The surface this binder covers is a patch of short helices and loops on a MaoC family dehydratase from Halobacteria. It is rich in acidic side chains, with a few prolines, leucines and other nonpolar residues among them and an arginine nearby. The binder is a 93-residue minibinder that lays two helices across the patch.

Target sequence: MPRRHTLSRMVDYFEDIEVGVRRELGSYRMSDDEIKEFAEQYDPLPIHTDAELASRSRHEGVIASGFHTFAATNRIVTENFKSNLAVIAGLGIDDLRWYNPVRPEDTLTAEMEVLEKRTSESDPNRGIFRLDVTASNQDGDDVISFVDTGMVEVRETP

Starting binder sequence: GLEGLTAAQLQAKLDALEGEAFPLARQMAITRRKMRKARKKIKEEGDNSPATKGRLARLQKKLKKLSKKHHKVLAAWDEVNVWYKKAQAREAQ

Computed backbone of the complex, before any changes:
Amino acid sequence: MPRRHTLSRMVDYFEDIEVGVRRELGSYRMSDDEIKEFAEQYDPLPIHTDAELASRSRHEGVIASGFHTFAATNRIVTENFKSNLAVIAGLGIDDLRWYNPVRPEDTLTAEMEVLEKRTSESDPNRGIFRLDVTASNQDGDDVISFVDTGMVEVRETP
Amino acid sequence: GLEGLTAAQLQAKLDALEGEAFPLARQMAITRRKMRKARKKIKEEGDNSPATKGRLARLQKKLKKLSKKHHKVLAAWDEVNVWYKKAQAREAQ
């Protein structure tokens, strides 16, 4: 039996998730140094890593890797939604789309809506939720959207 | 000279210079990644060994040489691009 090392703060469970409420979550600033560091490690195209070469490209400057934009958006969702839940695992990402480039020093703001939730047919201790996530920059331009499917504990086993 | 070349000839020169610049940019990114790893060993693990410090110093020298080459190639690109824009304007008339 796991012993609970509980802080005074409670976590939420499947039952606490509210479907259909769209929320603005937090924000995250995409610094120039972070964009280059991420890309040097994970997506080292010169349009992400080399300011002089990128300034001469059709982008007219460095742009963030799309994977970096996804990771930063996920950080906002995790910090403002998932970390408050008894999350078991991520199950998948669907409909991932990038709309506008993210540039050095852009601030991303994420919005989220729970599209649906259901209990697992094979395991009544588990619930599944699907989130519609979008992020926009400081000018209100959409940069990314996706559907995030995750698994969460049910508080009370039926 | 670059005066009198067609837009197509100048485009070919720009393509060649880009062919030099892209590999330099890649090597600079690789070098910076290695430098970050060495700095983390020094800062976070207290690794002040001559081997680690020597490796960082060699990488710093390499980055400086790459950056100097890269800058020269792009300066040449800028010069050719001036004439390319002039040739495009002439040929569009």

On the starting binder's first helix, F22 rests against the target's P46 and L53, A25 against P46 and D50, and A29 against T49. Further along, R32 forms a salt bridge with the target's E40, and R36 pairs with both E37 and E40. On the second helix, H70 hydrogen-bonds to the target's D50, while L74, W77 and D78 gather around the target's R56.

All structures here are computed, and the effect of each substitution is inferred from how a prediction rates the interface, with nothing measured in the lab. Each design is built from the best design so far and compared with it. Substitutions always refer to binder residues.

The first design, F22P/D78A, is expected to hurt. It removes the ring that lies against the target's P46 and L53, along with the negative charge that pairs with the target's R56, and the binder can no longer be placed reliably. Proline also tends to disrupt a helix, since it lacks a backbone amide hydrogen. Any of these could contribute, and neither substitution is kept.

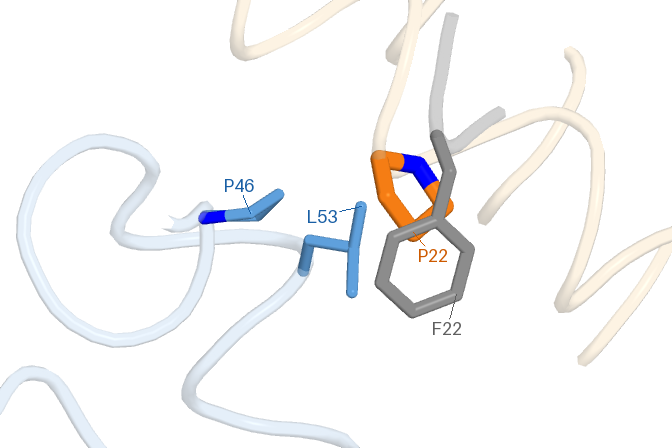
F22P laid onto the earlier design's pose beside target P46 and L53, with the old side chain in gray, the new one in orange and the target's residues in blue. These views use one predicted model apiece and draw its polar contacts as dashes; the text counts only contacts that most of the models share.

A25F/R32Y is disfavored by the calculation. The small A25 sits close to the target's P46 and D50, where a phenylalanine may not have room, and tyrosine cannot reproduce the salt bridge from R32 to the target's E40. The predicted complex is too uncertain to tell whether crowding or lost charge matters more.

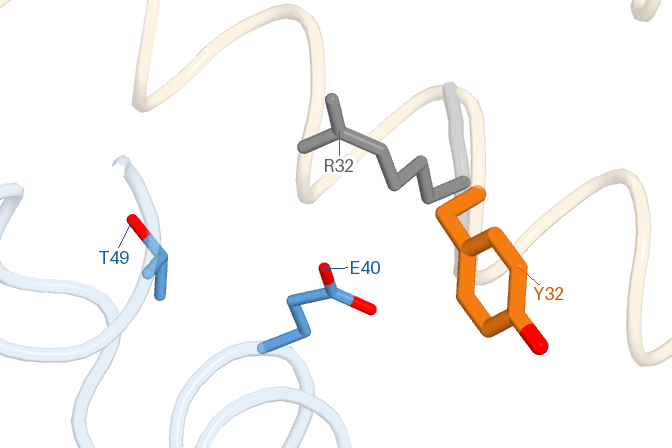
R32Y laid onto the earlier design's pose, with target E40 and T49.

Next comes A21Y/H70Y, which is expected to hurt. In the starting design, A21 only grazes the target's L53, while H70 lies against D50 and L53 and makes its hydrogen bond to D50. Two larger rings around the same leucine may be hard to accommodate, though there is no dependable arrangement in which to check.

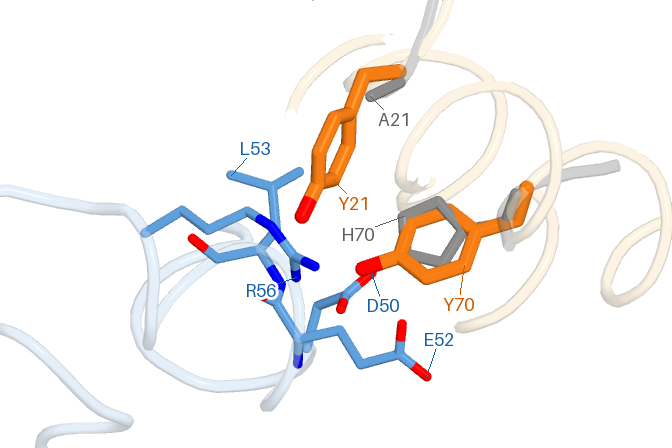
A21Y and H70Y laid onto the earlier design's pose, with target D50, E52, L53 and R56.

H70Y on its own is also disfavored, so this substitution is enough to set the starting design back. Tyrosine can form hydrogen bonds as histidine does, but its polar group sits farther from the backbone and may not suit the spacing to the target's D50 in this design. Where the binder would sit is again unclear.

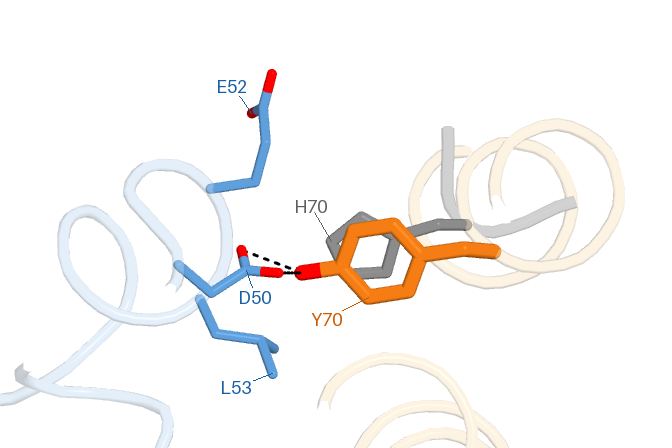
H70Y with target D50, E52 and L53.

The single substitution F22N is expected to hurt. A broad aromatic side chain on the target's P46 and L53 gives way to a short polar amide, and the prediction no longer settles on a placement. The likely reason is that asparagine covers these nonpolar residues poorly, and nothing else in this design makes up for it.

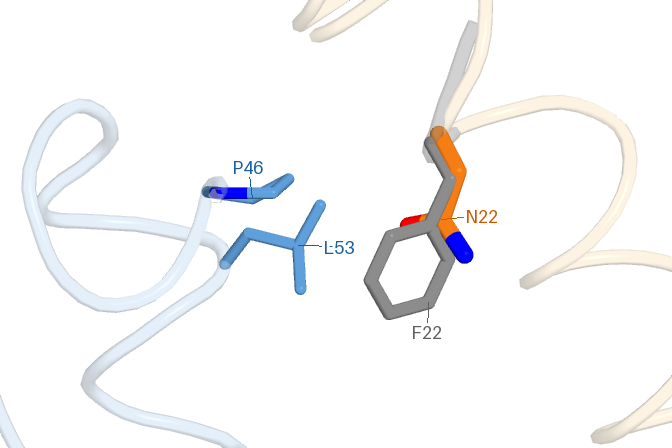
F22N laid onto the earlier design's pose, with target P46 and L53.

The calculation disfavors L74A. The leucine leans on the target's E52 and R56, whose charged tips sit on hydrocarbon stems that a nonpolar neighbor can cover. Alanine is probably too short to do that job, although its contacts cannot be read with confidence. The starting sequence remains the best design so far.

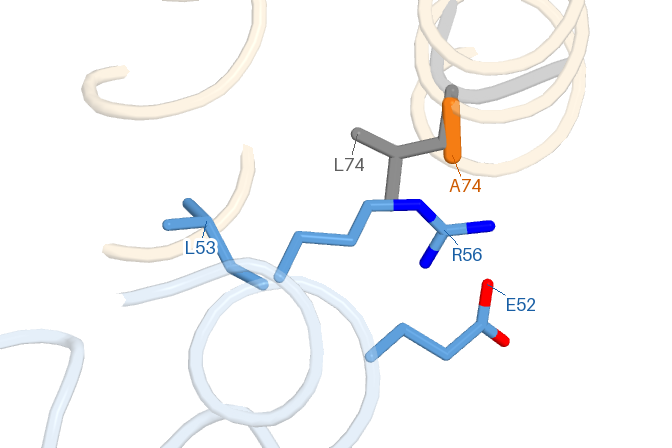
L74A laid onto the earlier design's pose, with target E52, L53 and R56.

E18F/F22Y is expected to help. E18 has no consistent contact with the target, whereas F18 settles against the target's L53, R56 and S57. Y22 stays on the target's P46 and L53, as the phenylalanine did. Elsewhere, R36 loses its contact and salt bridge with the target's E37, and H70 no longer lies snugly against D50.

The added ring at position 18 is a plausible source of the gain, especially as it also removes a negative charge near an acidic surface, but the two substitutions are not tested separately. Both are carried forward.

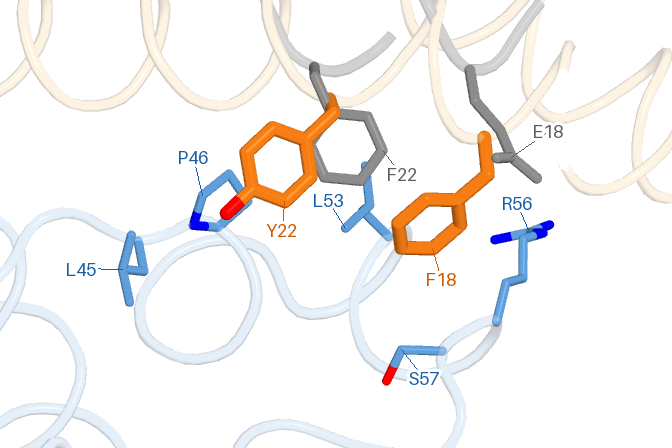
E18F and F22Y with target L45, P46, L53, R56 and S57.

W77E is strongly disfavored by the calculation. W77 lies against the target's R56, and a tryptophan ring is generally a good partner for arginine's flat, positively charged end. Glutamate could in principle offer a salt bridge, but no reliable complex emerges. This suggests that the ring's broad surface matters more here than an opposite charge, which the acidic target may also repel.

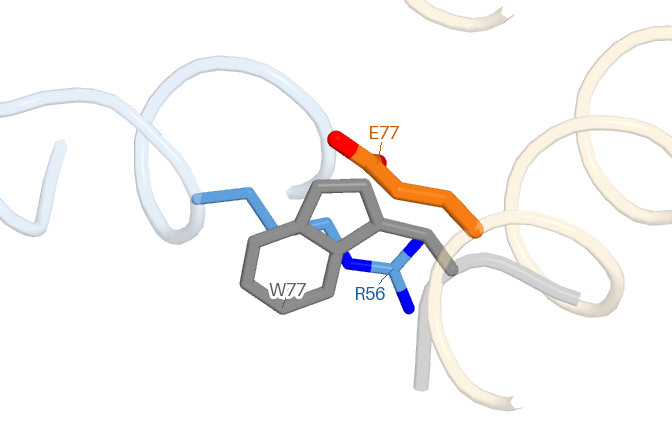
W77E with target R56.

Y22W/L74V makes essentially no difference to the prediction. W22 keeps the contacts with the target's P46 and L53 and also reaches I47, while the shorter V74 keeps R56 but lets go of E52. The binder's A21 and R36 also come up against the target's L53 and E37, respectively. A gain at one position may be cancelling a loss at the other, or both may be neutral. The best design so far keeps Y22 and L74.

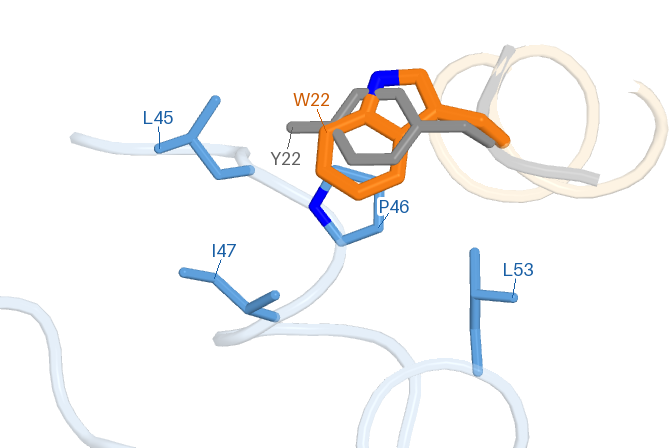
Y22W with target L45, P46, I47 and L53.

The pair Y22M/A29N is expected to hurt. M22 still meets the target's P46 and L53, and N29 makes a hydrogen bond to the target's T49 where alanine simply rested against it. However, the binder's R32 loses its salt bridge with the target's E40. That loss, or the trade of a rigid ring for a flexible chain, may outweigh the new hydrogen bond.

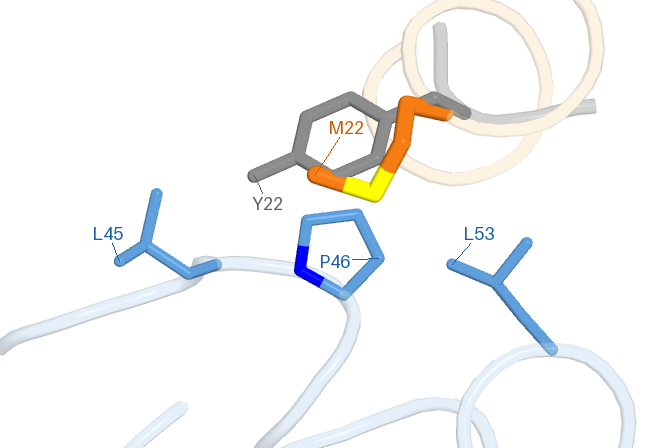
Y22M with target L45, P46 and L53.

Y22Q/R33F is favored by the calculation. Q22 only brushes the target's P46 and L53, which the tyrosine covered. Position 33 moves the other way: arginine hardly reaches the target's E40 and Q41, but phenylalanine lies against both. In addition, the binder's A21 closes on the target's L53, and R36 regains its contact and salt bridge with E37.

The contacts suggest that F33 and these shifts more than compensate for thinner coverage at position 22, though the pair cannot be disentangled. This becomes the best design so far.

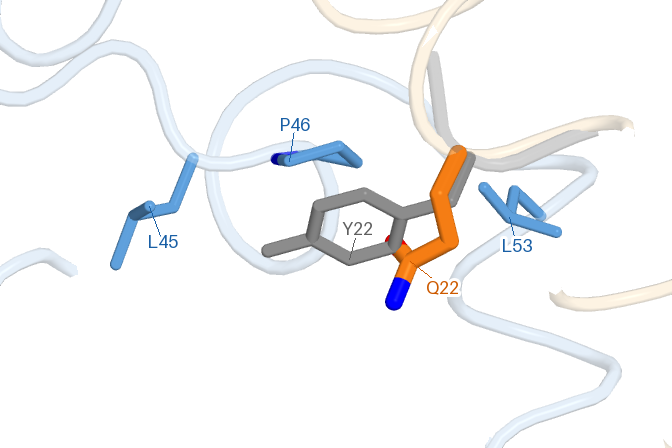
Y22Q with target L45, P46 and L53.

On that sequence, Q22W is expected to help. In place of glutamine's glancing contact, tryptophan spreads over the target's P46, I47 and L53, although the binder's A21 slips away from L53. Because this is a single substitution, the gain belongs to W22, probably because its large ring buries more of this nonpolar surface. W22 is carried forward with F18 and F33.

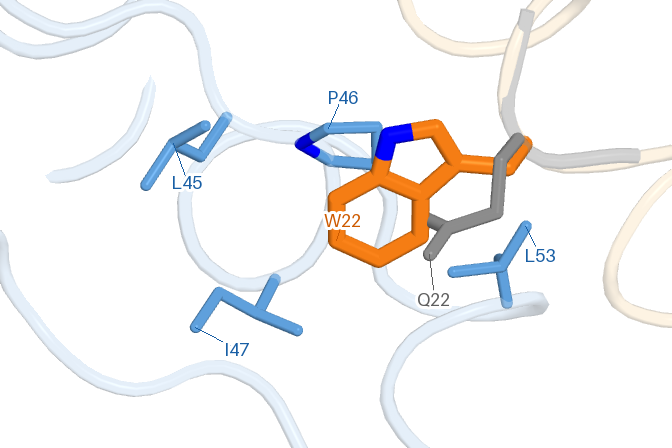
Q22W with target L45, P46, I47 and L53.

D78W is expected to hurt a great deal. It removes the salt bridge from D78 to the target's R56 and leaves the binder's position uncertain. That arginine already has the binder's F18, L74 and W77 around it, so another bulky ring may add little while costing it a charged partner.

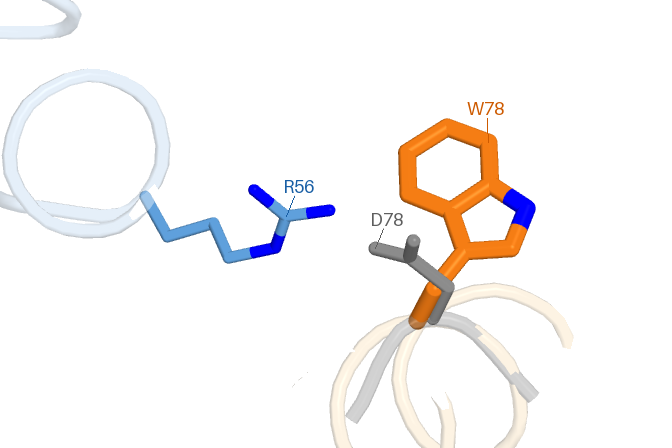
D78W with target R56.

R26Q/H70Y is favored by the calculation. R26 only skims the target's P44 and P46, while Q26 sits against P46. Y70 preserves the histidine's hydrogen bond to the target's D50, lies against D50 and L53, and adds a hydrogen bond to the backbone of L53. Other binder residues gain as well: A21 returns to the target's L53, W22 extends to L45, and H71 hydrogen-bonds to E52. Both substitutions are kept.

H70Y is disfavored in the starting sequence, yet here it is part of an improvement. The substitutions accumulated since then may seat the helices in a way that suits tyrosine, or Q26 may be responsible. A substitution's result in one sequence need not carry over to another.

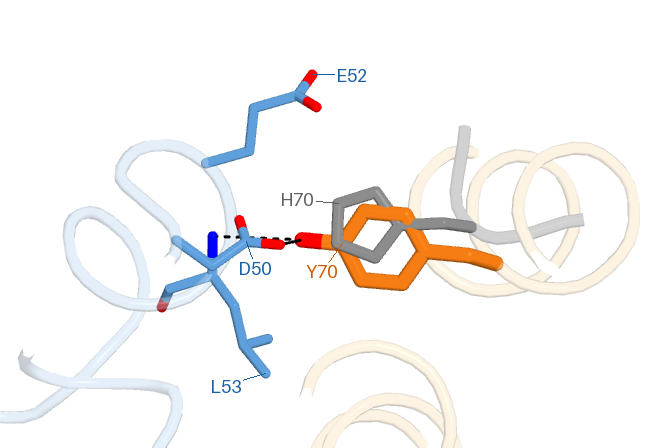
H70Y with target D50, E52 and L53.

R32W/D78E is strongly disfavored. Both original residues form salt bridges, R32 with the target's E40 and D78 with its R56. Tryptophan removes the charge needed for the first, and glutamate keeps the charge for the second but extends it by one carbon, which could spoil the geometry. With no trustworthy structure for this design, the cost cannot be assigned to either one.

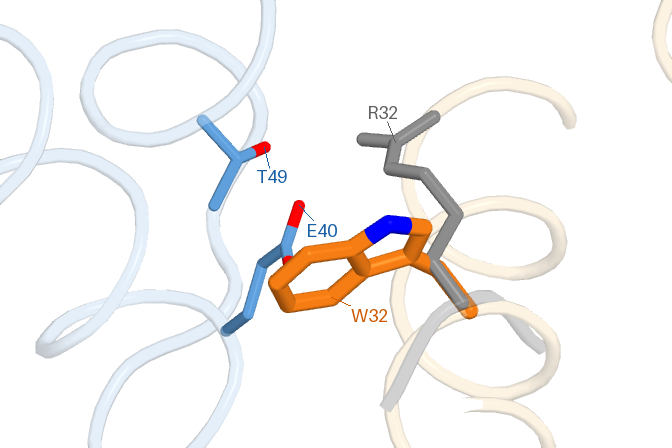
R32W laid onto the earlier design's pose, with target E40 and T49.

The best design overall differs from the start by E18F/F22W/R26Q/R33F/H70Y. The calculation favors it over the starting design by a wide margin, and its interface is predicted with confidence.

Final binder sequence: GLEGLTAAQLQAKLDALFGEAWPLAQQMAITRFKMRKARKKIKEEGDNSPATKGRLARLQKKLKKLSKKYHKVLAAWDEVNVWYKKAQAREAQ

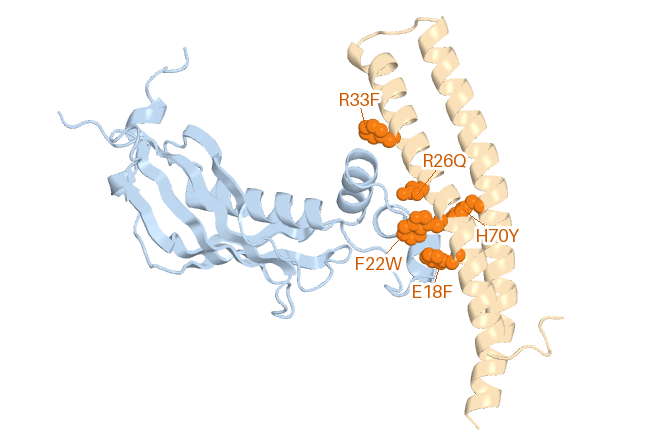
The whole final complex, with the target in pale blue, the binder in pale orange and the side chains that differ from the start as orange spheres.

For this target, the predictions favor a binder that covers the nonpolar part of the patch with aromatic rings and keeps charged partners on either side. Binder position 22 is well served by tryptophan, which spans the target's L45, P46, I47 and L53. Phenylalanine at 18, against the target's L53, R56 and S57, and at 33, against E40 and Q41, both appear in favored designs, though each arrives with a second substitution. Tyrosine at 70, hydrogen-bonded to the target's D50 and the L53 backbone, is favored only in the later sequence and together with Q26. The close-fitting positions 21, 25 and 29 remain alanine in the best design.

On one side, the predictions favor keeping the binder's R32 and R36 opposite the target's E37 and E40. On the other, they favor surrounding the target's R56 with leucine at 74, tryptophan at 77 and aspartate at 78. The clearest changes to avoid are glutamate at 77 and tryptophan at 78, each with a large predicted cost on its own, followed by alanine at 74 and asparagine at 22. Proline within the first helix and aromatic replacements for R32 also look unpromising, although they are seen only alongside other substitutions.